The target, a DinB family protein, had this sequence: MKRLLLFLATGIVLSVNAVAQQPVNWTESDRAHLLAELTRSRDELTRETKGLSEKQWNFRDSSQSWSINQVIEHLSIWELLFQREISQALVGGPQPALQQKQQPDSVKLRFLLEEQPHITTEYTKPFTFSMPMGINTGENNTQWFLKMRNESLSYLLTTGEDLRAYYLKEGRGSIHQIYISIYGHTDRHLRQIRKIKANLQYPK

The starting binder, an antibody Fv, had these sequences: VH: QVQLQESGPGLVKPSETLSLTCTVSGFSLSDYVLHWVRQAPGKGLEWLGVITGSGITIYNTPFTSRLTISVDTSKNQFSLKLSSVTAADTAVYYCARRGSDPTFHWGQGTLVTVSS VL: EIVLTQSPDFQSVTPKEKVTITCRASQSVKSHLHWYQQKPDQSPKLLIKHATTLQSGIPSRFSGSGSGTDFTLTINSLEAEDAATYYCQQVLGGPYTFGQGTKLEIK

The site comprised a helical stretch from Glu28 to Thr39, preceded by a loop carrying Thr27, and another helical segment bearing Ser154, Leu157 and Thr158, which ran into a loop at Thr159, Gly160 and Glu161. The antibody's heavy chain (HC) mainly faced the helices, while its light chain (LC) lay along Thr158 to Glu161. Binder residues are labelled HC or LC and numbered sequentially along each chain; unlabelled residues belong to the target. All structures were computed, and so was every judgement of whether a substitution strengthened, weakened or maintained binding.

## Variant 1: HC p.Ser100Asp

The substitution HC p.Ser100Asp, in CDR-H3, gave stronger predicted binding than the starting design. Serine had only grazed Thr27 and Glu28, whereas aspartate rested against Thr27 and formed a hydrogen bond to the Glu28 backbone. Backbone amides near the start of a helix often lack partners, so a short, negatively charged acceptor plausibly suited this spot. The variant became the baseline.

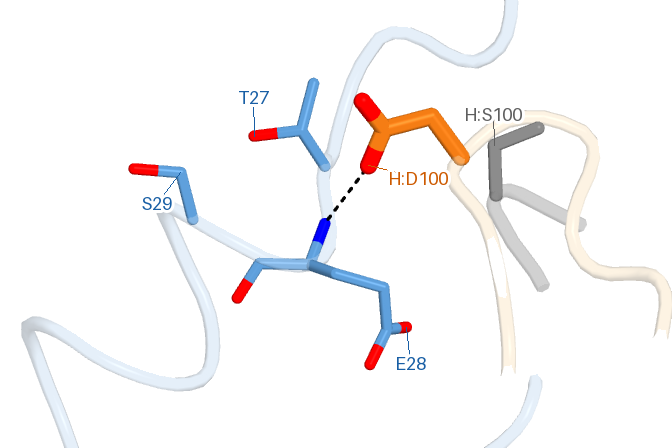
HC p.Ser100Asp beside Thr27, Glu28 and Ser29, with the old side chain in gray, the new one in orange and target residues in blue. Throughout, dashed lines are the polar contacts of just the one model drawn; the text goes by what most predictions agree on, which may be fewer bonds.

## Variant 2: HC p.Asp100Val

With HC p.Asp100Val, computed binding went down sharply. Valine gave up both the Thr27 contact and the hydrogen bond, and merely brushed Glu28. Its branched hydrocarbon side chain could not accept a hydrogen bond and was probably a poor match for this polar patch. Aspartate was retained.

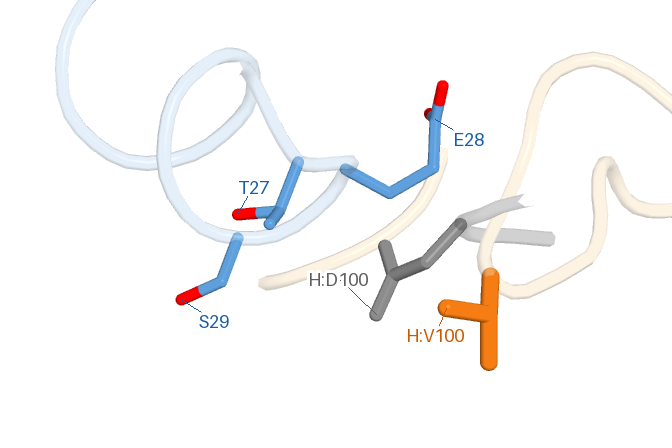
HC p.Asp100Val with target residues Thr27, Glu28 and Ser29.

## Variant 3: LC p.Gly94Gln

In CDR-L3, LC p.Gly94Gln was predicted to be harmful. The backbone at this position kept its hydrogen bond to Thr158, and glutamine added packing against that residue and a hydrogen bond to Ser154. The contacts therefore did not explain the decline. Glycine may have allowed a loop conformation that was costly for glutamine, and it stayed in the baseline.

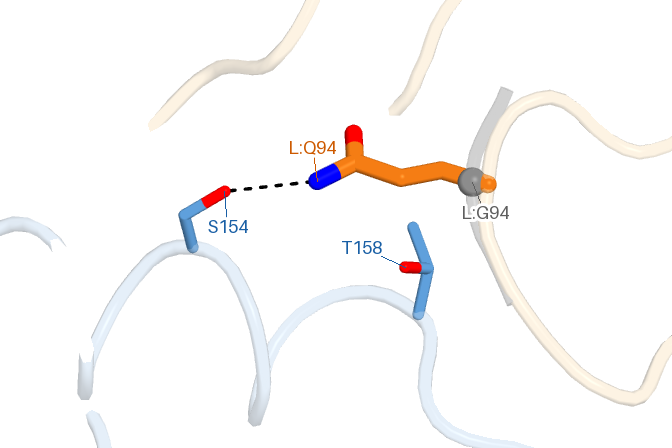
LC p.Gly94Gln with target residues Ser154 and Thr158.

## Variant 4: LC p.His32Tyr

The CDR-L1 variant LC p.His32Tyr was a poorer predicted binder and was set aside. Histidine, though hydrogen-bonded to Gly160 and Glu161 in the starting model, touched them only lightly in the model of this baseline. Tyrosine packed against both, so no lost contact accounted for the result. Its larger ring may have been harder to accommodate beside the target loop.

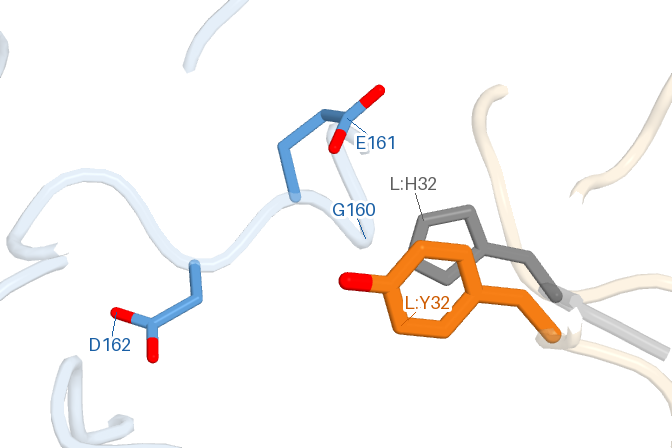
LC p.His32Tyr beside Gly160, Glu161 and Asp162 of the target.

## Variant 5: LC p.Tyr96Ser

Predicted binding was weaker after LC p.Tyr96Ser in CDR-L3. Tyrosine had lain against Thr158 and hydrogen-bonded to its backbone, while serine made no consistent contact with the target. The framework residue HC Trp47 also lost its contact with Thr158. Serine kept a hydroxyl but presumably lacked the reach to use it, and tyrosine was kept.

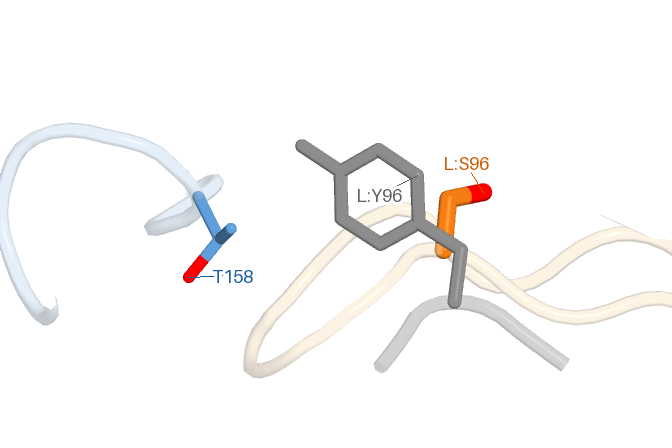
LC p.Tyr96Ser and the target's Thr158.

## Variant 6: LC p.Gly93Arg

LC p.Gly93Arg, also in CDR-L3, left computed binding about the same. Glycine had made glancing contact with Thr158, Thr159 and Gly160, and arginine only skimmed Thr158. The long, charged side chain apparently found neither a partner nor an obstacle. The baseline did not change.

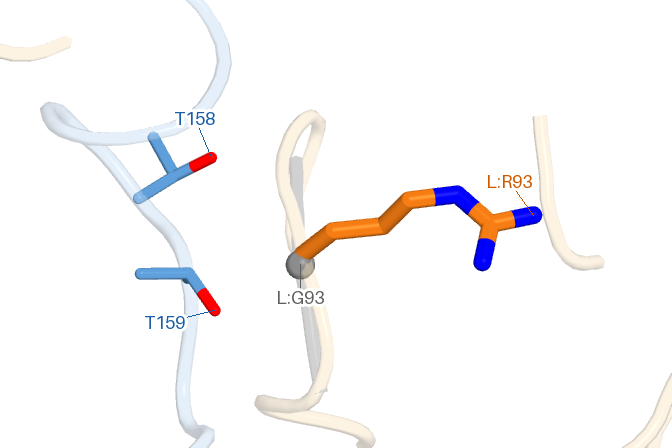
LC p.Gly93Arg near target residues Thr158 and Thr159.

## Variant 7: HC p.Pro102Met

The CDR-H3 variant HC p.Pro102Met was expected to be a much stronger binder. Proline had scarcely reached Val24, whereas methionine settled against Gly160. Nearby, HC Arg98 exchanged its packing against Glu28 for packing against Arg31, kept its salt bridge to Glu28 and gained a hydrogen bond to the Leu157 backbone. The contacts of HC Trp47 with Thr158 and of HC Ile56 with Thr39 were lost.

A flexible, nonpolar side chain could plausibly cover the backbone left accessible at a glycine, and removing proline may also have let the antibody loop adjust. This variant could not separate those effects. It became the baseline, carrying both HC Asp100 and HC Met102.

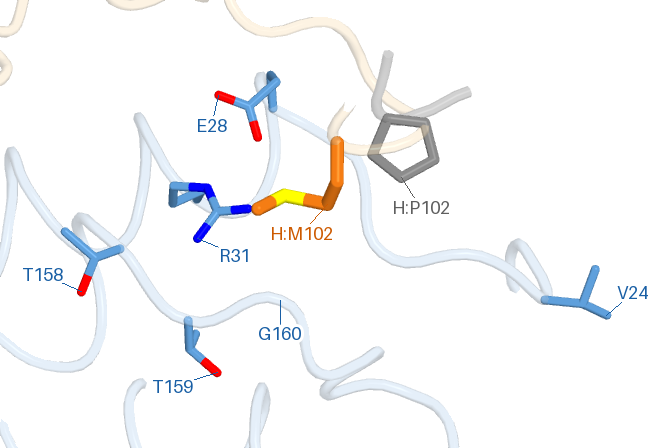
HC p.Pro102Met among target residues Val24, Glu28, Arg31, Thr158, Thr159 and Gly160.

## Variant 8: LC p.His32Leu

LC p.His32Leu was predicted to be harmless, though no improvement. In the new baseline, histidine hydrogen-bonded to the Gly160 backbone and to Glu161, against which it also packed. Leucine lay against both residues without those bonds. Nonpolar contact from a moderately sized side chain seemed able to stand in for them, although the bulkier tyrosine had fared worse on the earlier baseline. Histidine remained.

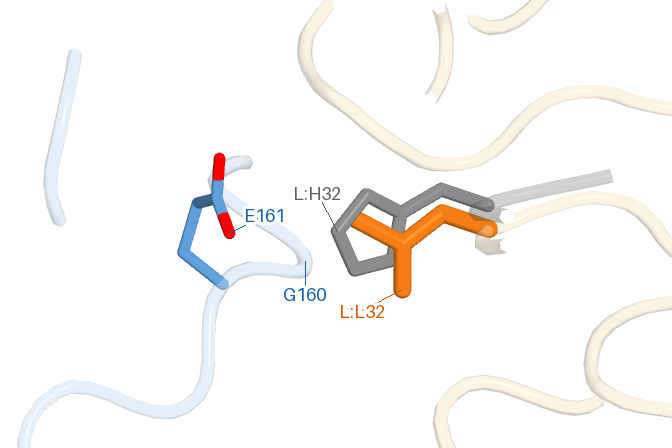
LC p.His32Leu with target residues Gly160 and Glu161.

## Variant 9: LC p.Leu92Ile

Computed binding was essentially unchanged by LC p.Leu92Ile in CDR-L3. Isoleucine lost leucine's packing against Glu161 but preserved the hydrogen bond between the binder's main chain and that of Gly160. This suggested that the side-chain contact was dispensable while the backbone stayed in place. The substitution was not carried forward.

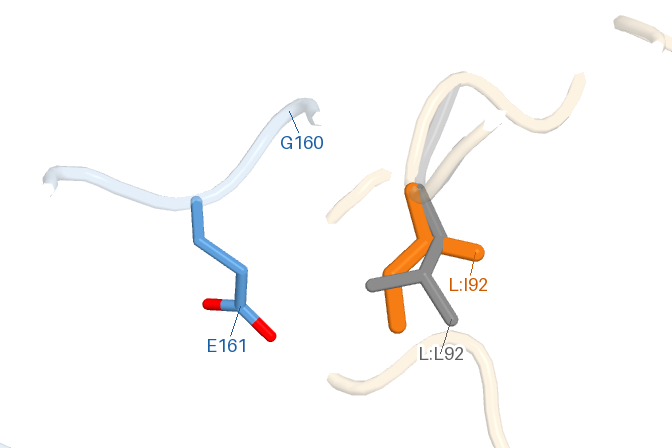
LC p.Leu92Ile beside the target's Gly160 and Glu161, with the old binder superimposed on the new pose.

## Variant 10: HC p.Asp100Gln

HC p.Asp100Gln produced a poorer predicted binder. Glutamine still hydrogen-bonded to the Glu28 backbone, but it leaned on Glu28 instead of Thr27. Elsewhere, HC Asp31 no longer packed against Ser29, nor HC Arg98 against Arg31. The hydrogen bond alone thus appeared insufficient, and aspartate's shorter length, its charge or both probably mattered. The baseline kept aspartate.

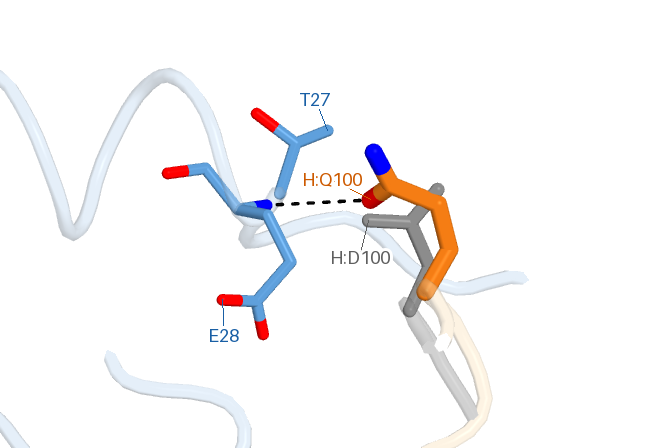
HC p.Asp100Gln with target residues Thr27 and Glu28.

## Variant 11: LC p.Gly93His

The variant carrying LC p.Gly93His was expected to bind about as well as the baseline and was not adopted. Histidine, like glycine, made only marginal contact with Thr158 and Thr159. Together with the arginine result, this implied that the position had room for a large side chain but gained little from either one.

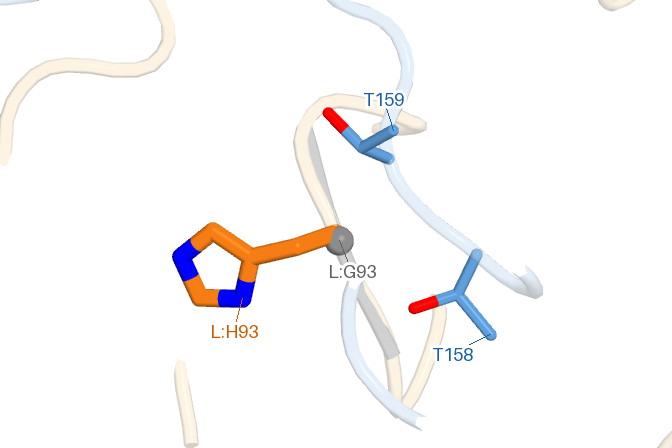
LC p.Gly93His near the target's Thr158 and Thr159.

## Variant 12: HC p.Thr57Ser

In CDR-H2, HC p.Thr57Ser made no appreciable difference to predicted binding. Both residues sat at the edge of contact with Leu157, so the methyl group that distinguished them probably contributed little. Threonine stayed in place.

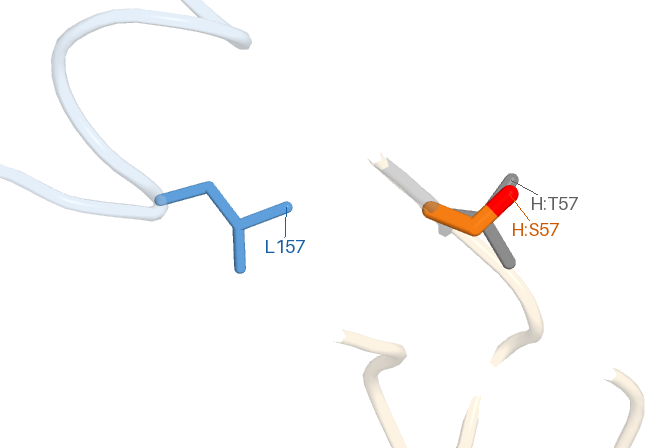
HC p.Thr57Ser and the target's Leu157.

## Variant 13: HC p.Asp100Gly

Computed binding went down with HC p.Asp100Gly. Without a side chain, the position lost its Thr27 packing and its hydrogen bond, leaving a faint contact with Glu28. HC Asp31 also lost its packing against Ser29, HC Tyr32 its packing against Glu28, and HC Arg98 its salt bridge to Glu28. Aspartate, which was again retained, may therefore have helped hold the neighbouring residues against the start of the helix.

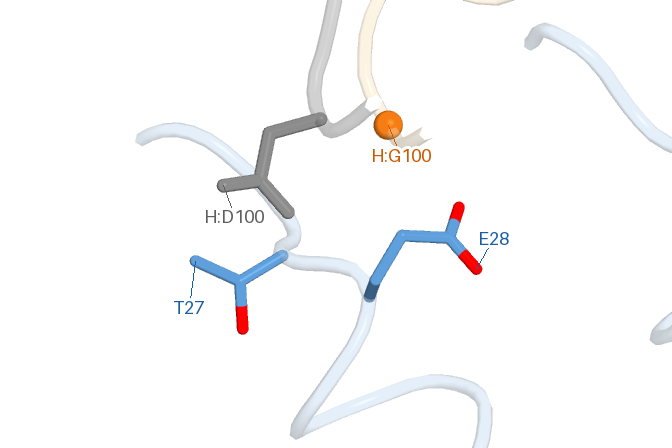
HC p.Asp100Gly beside target residues Thr27 and Glu28.

## Variant 14: HC p.Val33Ile

The CDR-H1 substitution HC p.Val33Ile was predicted to be very harmful. Valine had lightly touched Glu28 and Leu157, whereas isoleucine pressed against Arg31, Leu35 and Leu157, and HC Asp31 lost its packing against Ser29. These contacts did not readily explain so large a decline. One possibility was that the extra carbon crowded a tight space and displaced the loop. Valine was kept.

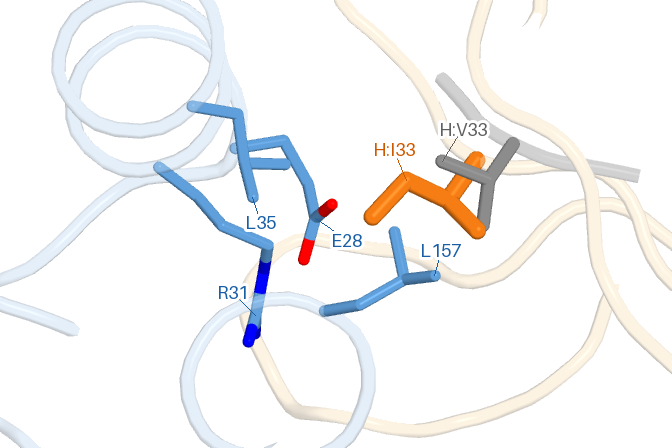
HC p.Val33Ile among target residues Glu28, Arg31, Leu35 and Leu157.

## The final design and the target's preferences

The best design overall was variant 7, which combined HC p.Ser100Asp with HC p.Pro102Met and was a far better predicted binder than the starting antibody.

Its sequences were: VH: QVQLQESGPGLVKPSETLSLTCTVSGFSLSDYVLHWVRQAPGKGLEWLGVITGSGITIYNTPFTSRLTISVDTSKNQFSLKLSSVTAADTAVYYCARRGDDMTFHWGQGTLVTVSS VL: EIVLTQSPDFQSVTPKEKVTITCRASQSVKSHLHWYQQKPDQSPKLLIKHATTLQSGIPSRFSGSGSGTDFTLTINSLEAEDAATYYCQQVLGGPYTFGQGTKLEIK

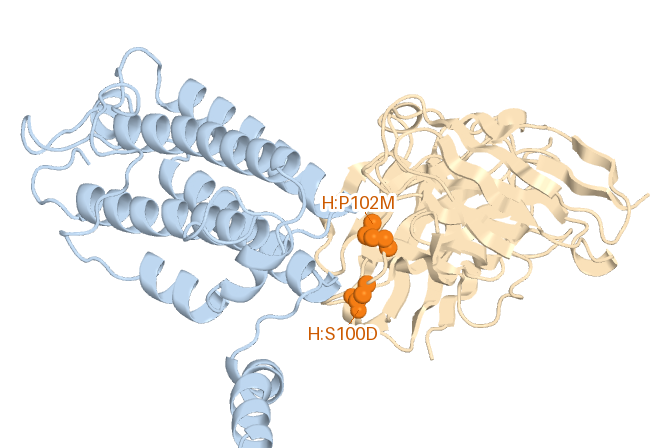
The whole final complex, with the target in pale blue, the binder in pale orange and the side chains that differ from the start as orange spheres.

The predictions favored a binder that engaged both the helix start at Glu28 and the segment from Leu157 to Glu161, often through the target's backbone. In CDR-H3, they favored a short, acidic aspartate at HC position 100 and a flexible, nonpolar methionine at HC position 102, against Gly160. HC Arg98 bridged the two regions, HC Asp31 and HC Tyr32 met Ser29 and Glu28, and HC Val50, HC Thr52 and HC Ile58 surrounded Leu157, although none of these supporting residues was varied.

On the light chain, the predictions favored the long reach of LC Tyr96 and a glycine at LC position 94, both engaging Thr158, with histidine or leucine at LC position 32. The modelled interface also included main-chain hydrogen bonds from LC Val91 and LC Leu92 to Gly160, and a salt bridge from LC Lys30 to Glu161. LC positions 92 and 93 and HC position 57 tolerated the substitutions tried.

The predictions argued against serine, valine, glutamine or glycine at HC position 100, against shortening LC Tyr96 to serine, and against the larger side chains tried at HC position 33 and LC positions 32 and 94, where added contact came with weaker predicted binding.